# Fitting a minibinder to the aromatic patch and polar rim of TniQ

The site on TniQ, a protein from Bacillales, posed a mixed chemical problem. Aromatic and aliphatic side chains lay beside serines, exposed backbone and charged groups, so a binder had to cover greasy surface without stranding polar atoms. All structures and binding effects described here were computed, not measured in a laboratory.

The target: MANIFEIRKKLEAFIELLASNRVDRFYPSALAKHLGISSSEAFNYLLERTGTGDQLILKWELRCPHCYRTINITNEIELDEEFQCNCGEEFDLRSSDFFPAFQINPSYKEFLKDEIKKKSNLSLRTLQMI

The starting 88-residue minibinder: MTEEEKEFLEILKEIVEKGGISKKELLNNLPYIVYSYGFSSSNKALKFFKEKSPEAAEMLEEALKKLGITGENIRKDLEKFEDFVKKL

Structure prediction before any mutation:
């Protein structure tokens, strides 16, 4: 049984890695594969890092049930709408057409850029003192 | 319709009537609910309902366990749950 503190440490490292490598948005399945856990477990861990001012922002991707392309990205789901995809199909929205994605907060990305810069400057100072 | 399915519908009806949560709100939050690991997994999965009605959240958790909605097959669970909510 995996230790929850180990999982949360690996989760933090995962988010930091993606944010540092110009990833804007990622899926729970990416974390699930990385940690060897279910997508539902991954979703719940990622939810802990959402909310005002946190590292992640929950988004819902609407995918066409016919061509499977993402046709809309929203913060809030609205099911009593009809939708037309660029593939030419019309359909009523179903809950199973929405897929979660986590956007990395741009403010968190900026924070990481500053932290990397500070670490590089401190390392240079240490080397100069030797 | 099975007896478990009838019980589930009664619980959903009570949640809407007592929980201050409309049918539309329930439908619009189905993906959040199901992706949150079938309601059996944590307090976090039911945060939306707990903020509105702790009693409704408890009732929903029990009902979903009875129906075997676990989040292991997201598409199946979403379609099953949605079909029940539409019957309200």
């Amino acid at each position: 049984m995996a230790n929850i503190f180990e999982i949360r440490k690996k989760l933090e490292a995962f988010i930091e890695l993606l944010a540092s490598n110009r990833v804007d948005r990622f899926y729970p399945s990416a974390l699930a594969k990385h940690l060897g856990i279910s997508s539902s477990e991954a979703f719940n861990y990622l939810l802990e890092r959402t909310g005002t001012g946190d590292q992640l922002i929950l988004k819902w991707e609407l995918r066409c049930p016919h061509c499977y392309r993402t046709i809309n990205i929203t913060n809030e789901i609205e099911l009593d709408e009809e939708f037309q995809c660029n593939c030419g199909e019309e359909f009523d929205l179903r809950s199973s057409d929405f897929f979660p994605a986590f956007q990395i907060n741009p403010s968190y990305k900026e924070f990481l850029k500053d932290e990397i810069k500070k670490k590089s400057n401190l390392s240079l100072r240490t080397l100069q003192m030797i | 319709m099975t007896e478990e399915e009838k019980e589930f519908l009664e619980i959903l009806k009570e949640i809407v009537e007592k929980g201050g949560i409309s049918k539309k709100e329930l439908l619009n939050n189905l993906p959040y609910i199901v992706y949150s690991y079938g309601f059996s997994s944590s307090n976090k999965a039911l945060k939306f309902f707990k903020e509105k009605s702790p009693e409704a959240a408890e009732m929903l958790e029990e009902a979903l366990k009875k129906l075997g909605i676990t989040g292991e097959n997201i598409r199946k669970d979403l379609e099953k749950f949605e079909d029940f909510v539409k019957k309200l």

In the starting model, the binder's helix 2 lay against the target's F43, L47, L58, W60 and P100, while helix 5 met target residues R94, S95 and S96. Swaps always refer to the binder.

## Helix 2 and its neighbours

The first candidate, N28S/Y35E/A45F, was predicted to destabilize the complex severely. The binder's N28 had hydrogen-bonded to the backbone of target I77 and L79, and its Y35 had rested on target F43, W60 and P100. No reliable pose emerged, plausibly because serine had less reach and glutamate brought charge to a hydrophobic patch.

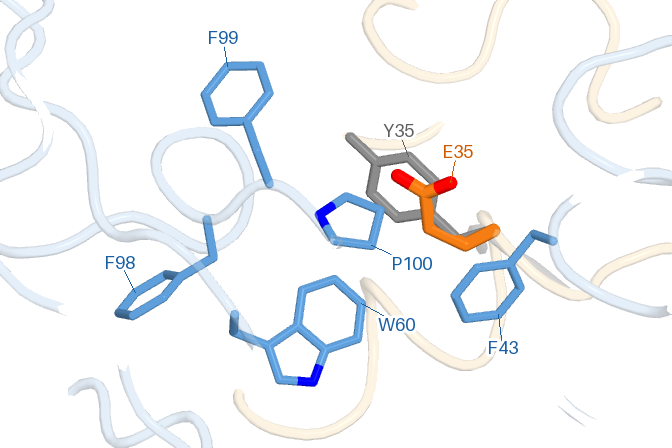
Y35E near target F43, W60 and P100, with the old side chain gray, the new one orange and target residues blue. The close-ups each come from a single predicted structure, whose polar contacts are dashed; a bond that most other predictions lack is treated as absent in the text.

With L30I/S42D/A45G, predicted affinity increased. The binder's I30 touched target S95 as leucine had, positions 42 and 45 gave up marginal contact with target N44, and binder F39 gained packing against target Y45. These modest changes did not clearly explain the gain. All three swaps were carried forward in the best design so far.

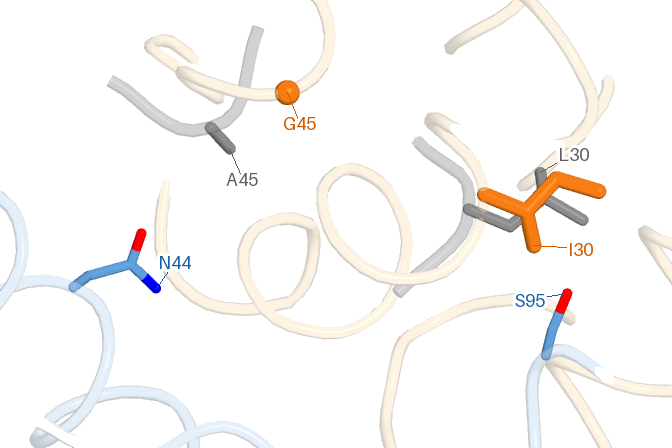
L30I and A45G with target N44 and S95.

## Helix 5 and the aromatic patch

I30H/P31Y/E79Q/E82W made the modelled interface deteriorate sharply, leaving no dependable pose. The binder's P31 had nestled against target W60, I77 and S95. Its E82 had formed a salt bridge with target R94 and hydrogen bonds with the side chain and backbone of S95. Large rings may have fitted neither place.

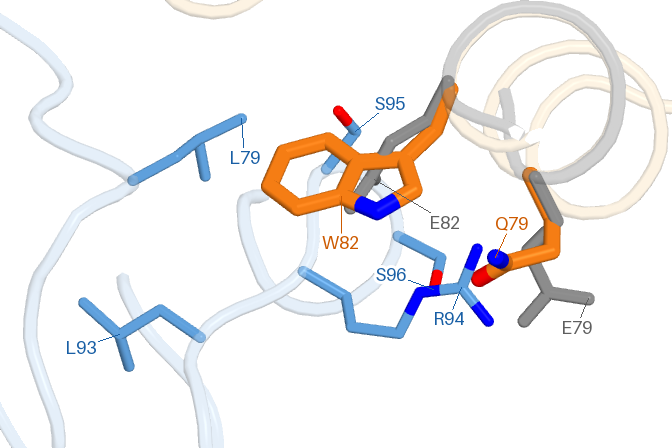
E82W and E79Q, laid onto the earlier pose, near target R94, S95 and S96.

S36A/E82Q/D83N was expected to reduce affinity. The binder's A36 preserved serine's contacts, and Q82 still hydrogen-bonded to target S95, but neither new amide could form a salt bridge with target R94. That suggested charge mattered here beyond hydrogen bonding alone.

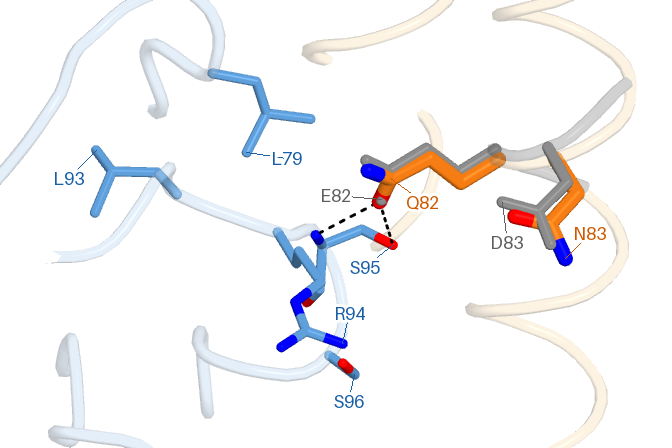
E82Q and D83N beside target R94 and S95.

For Y35P/E79K/E82P, predicted affinity fell steeply, and the binder could not be placed with confidence. Binder E79 had hydrogen-bonded to target S96, and lysine reversed its charge. The prolines removed the aromatic packing at 35 and the salt bridge at 82, and may also have distorted both helices, since proline lacks a backbone NH.

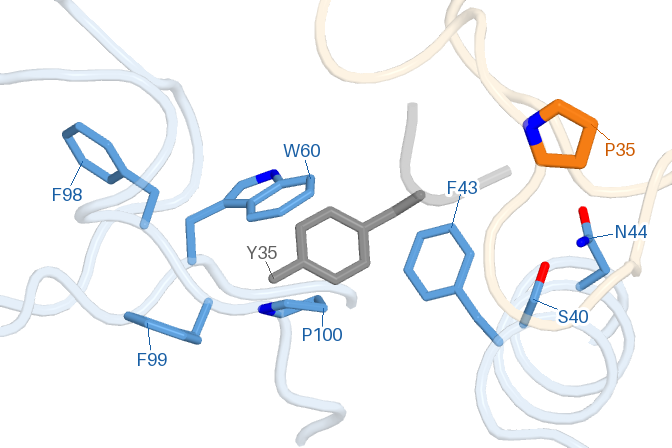
Y35P, laid onto the earlier pose, by target F43, W60 and P100.

The modelled interface deteriorated with Y35T/G38P/R75E. The binder's T35 still reached target F43 but not W60 or P100, suggesting that threonine was too small to span the patch. Binder P38 only grazed target S40, as glycine had, while E75 retained little of arginine's contact with target S96.

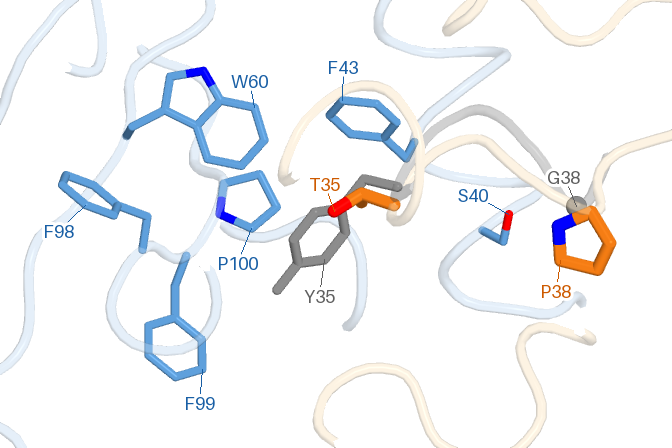
Y35T and G38P with target S40, F43, W60 and P100.

F39K/L78H/E82Q was predicted to be highly damaging. Binder K39 lost phenylalanine's packing on target E41, N44 and Y45, and Q82 again gave up the salt bridge to target R94. The binder's H78 added hydrogen bonds to target S95, apparently too little compensation.

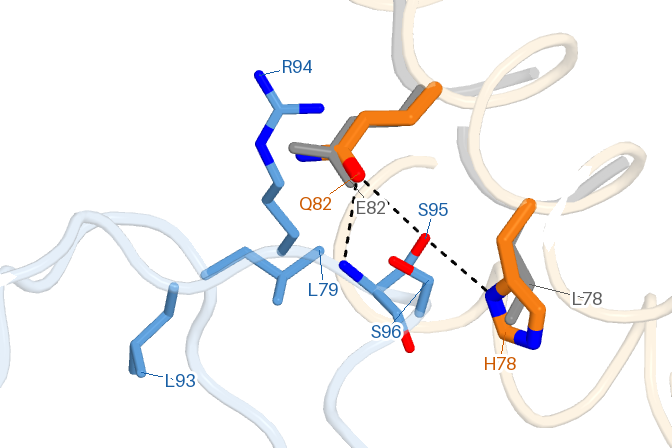
E82Q and L78H next to target R94, S95 and S96.

## The polar rim

L27M/S36T/E82R was expected to reduce affinity greatly, and yielded no trustworthy pose. Binder L27 had leaned on target L79, and binder S36 on target F43. Those swaps were fairly conservative, so the likelier problem was an arginine at 82 facing the target's equally positive R94.

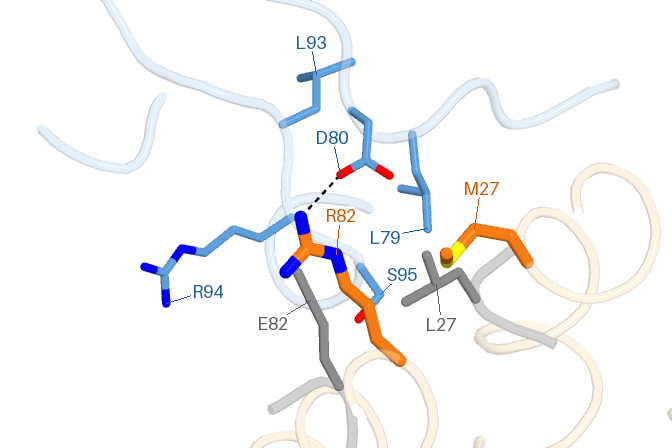
E82R and L27M near target L79, R94 and S95.

Predicted affinity dropped sharply with N28L/S36L/R75L, whose binding geometry was uncertain. A leucine side chain could not reproduce the hydrogen bonds from binder N28 to the backbone of target I77 and L79. The other leucines replaced polar residues beside target N44 and S96, perhaps adding to the mismatch.

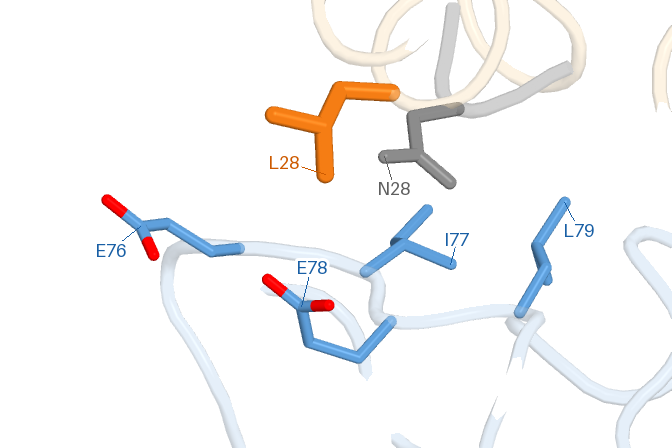
N28L alongside target I77, E78 and L79.

P31I/L78R/E79R was predicted to destabilize the complex strongly, with no convincing pose. Isoleucine replaced the binder's compact proline against target W60, I77 and S95. The arginines replaced residues lying on target S95 and S96, and may have brought too much positive charge near R94.

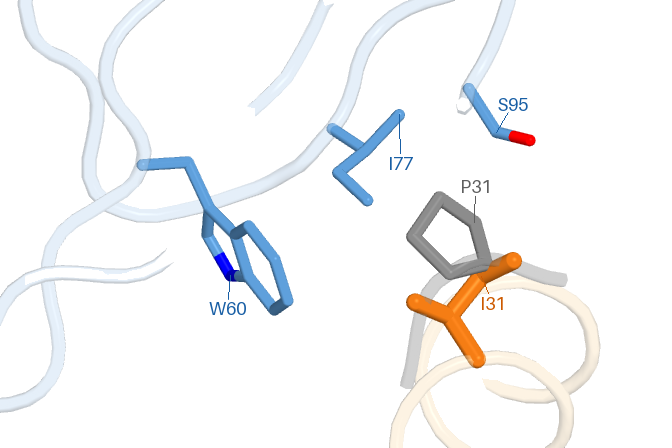
P31I with target W60, I77 and S95.

## The hydrophobic face and its edges

Under Y32W/K44E/L78M, the modelled interface deteriorated markedly. Binder W32 still packed on target L47, L58 and W60, and binder M78 on target S95 and S96. The binder's E44 lost lysine's hydrogen bond to the backbone of target L47 and placed an acid near target E48. Repulsion may have contributed, but the contacts explained the size of the drop poorly.

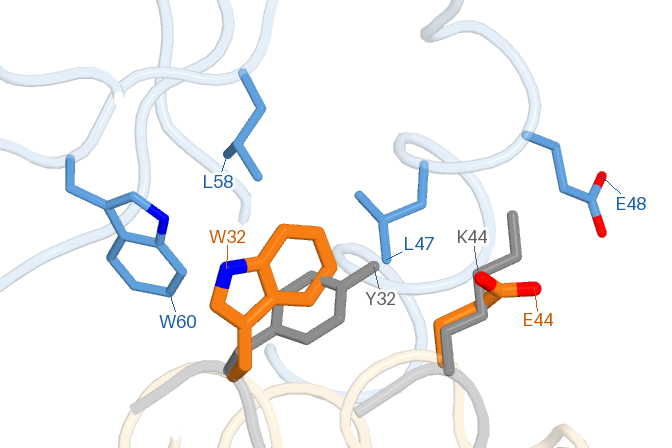
Y32W and K44E with target L47, E48, L58 and W60.

Y35L/E82S/K86Q was expected to reduce affinity substantially, and no pose was well supported. Glutamine removed the positive charge of binder K86 beside target R94, but serine at 82 removed a salt bridge to that same arginine. Leucine at 35, though hydrophobic, offered target F43, W60 and P100 no flat ring.

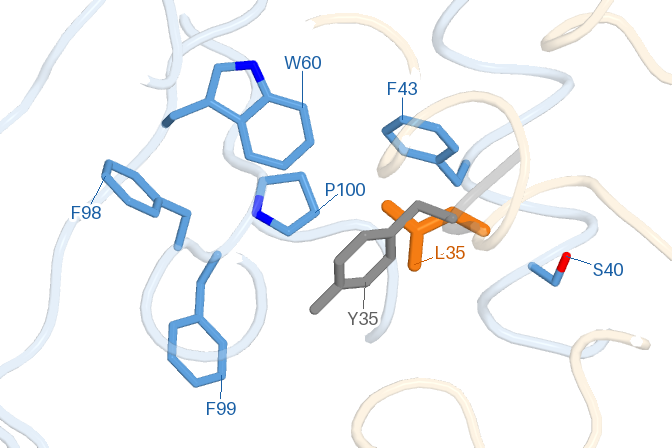
Y35L beside target F43, W60 and P100.

K24I/Y35F/R75Y/D83E brought a large decrease in predicted affinity. Binder F35 kept tyrosine's packing partners, and binder Y75 additionally reached target F99. However, the salt bridges from binder 24 to target E78 and from binder 83 to target R94 both disappeared, a possible cause. Keeping the negative charge at 83 had not preserved its pairing.

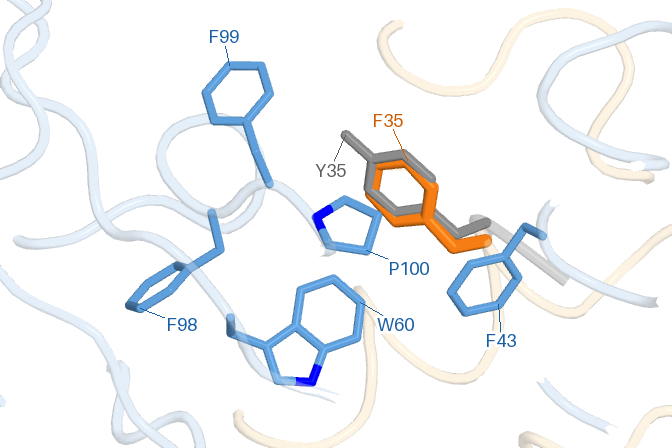
Y35F against target F43, W60 and P100.

Y32K/G38S/S40V/F84I was predicted to stabilize the complex. The binder's K32 packed on target F43 and L47, presumably through its hydrocarbon stem, and left L58 and W60. Binder S38 and V40 only brushed the target, and I84 made no lasting contact. Elsewhere, binder F39 lost its packing, while binder K44 gained a salt bridge to target E48 and packing and a backbone hydrogen bond with target N44. No swap could be credited alone, and all four joined the best design so far.

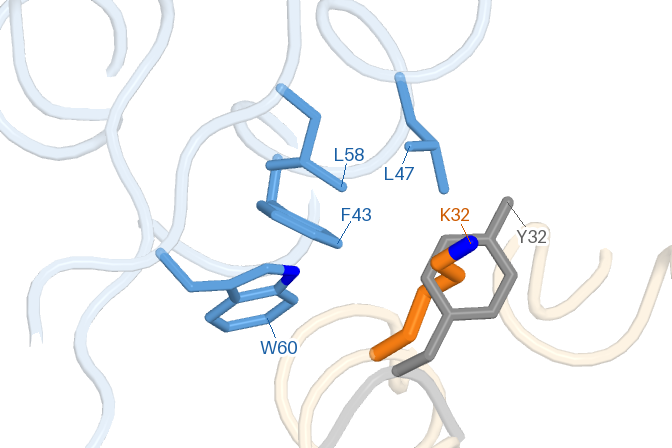
Y32K with target F43, L47, L58 and W60.

## The serine segment and the helix 2 contacts

S36L/Y37V/L78A/E82L was predicted to be severely damaging, and its pose could not be trusted. Binder residues 36 and 37 had made backbone hydrogen bonds to target N44 and S40, which new side chains might have disturbed. Alanine at 78 offered less packing for target S95 and S96, and leucine at 82 could not pair with target R94 or hydrogen-bond to S95.

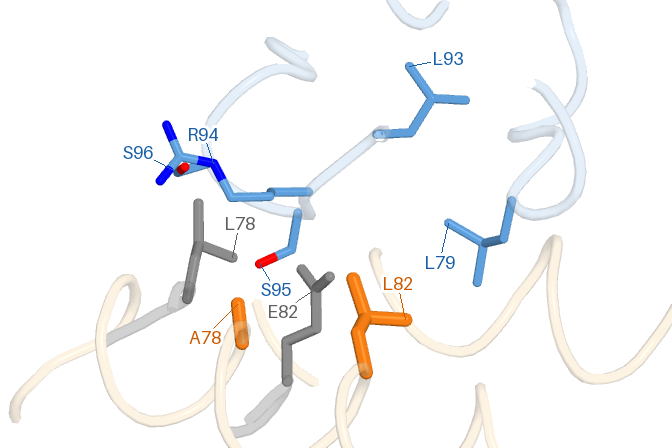
E82L and L78A near target R94, S95 and S96.

With I30L/Y35F/E82D/K86I, predicted affinity decreased greatly and no credible pose remained. Binder 30, by then only skimming target S95, reverted to leucine, while 35 lost its hydroxyl and 86 its charge. Aspartate at 82 may have been too short to engage both target R94 and S95, although that explanation was not tested separately.

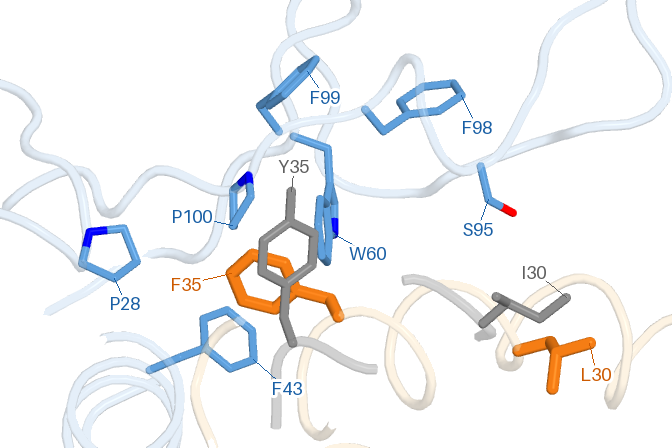
Y35F and I30L, laid onto the earlier pose, near target F43, W60, S95 and P100.

## What the site asks of a binder

The best design overall combined L30I/S42D/A45G with Y32K/G38S/S40V/F84I, and its interface was modelled with confidence.

Its sequence: MTEEEKEFLEILKEIVEKGGISKKELLNNIPKIVYSYSFVSDNKGLKFFKEKSPEAAEMLEEALKKLGITGENIRKDLEKFEDIVKKL

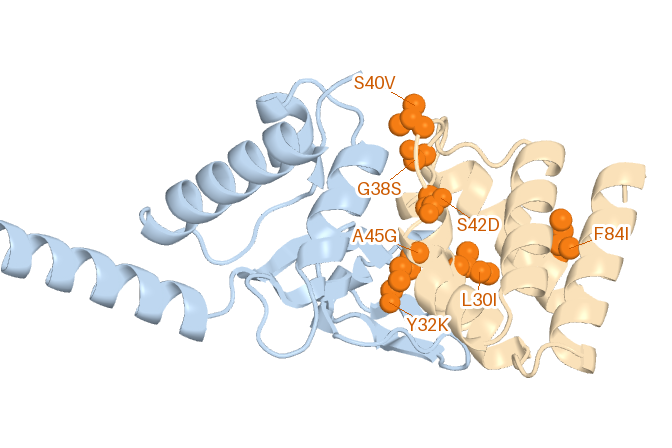
The final complex, with the target pale blue, the binder pale orange and side chains differing from the start as orange spheres.

Because swaps always came in groups, preferences at single positions remain inferences. On binder helix 2, the predictions favor tyrosine at 35 across target F43, W60 and P100, compact proline at 31 against W60, and asparagine at 28 for the backbone of I77 and L79. Position 32 did not need a ring, as lysine was accommodated there.

On helix 5, they favor leucine at 78 and glutamate at 79 along the target's serines, glutamate at 82 for both R94 and S95, and aspartate at 83 for R94. At the edges, they favor binder lysines at 24 and 44, opposite target E78 and E48.

The predictions argue against neutralizing or reversing these charge pairs, shrinking or charging position 35, and adding prolines within the contact helices. Every candidate that replaced the binder's Y35 or E82, even conservatively, was predicted to bind less well.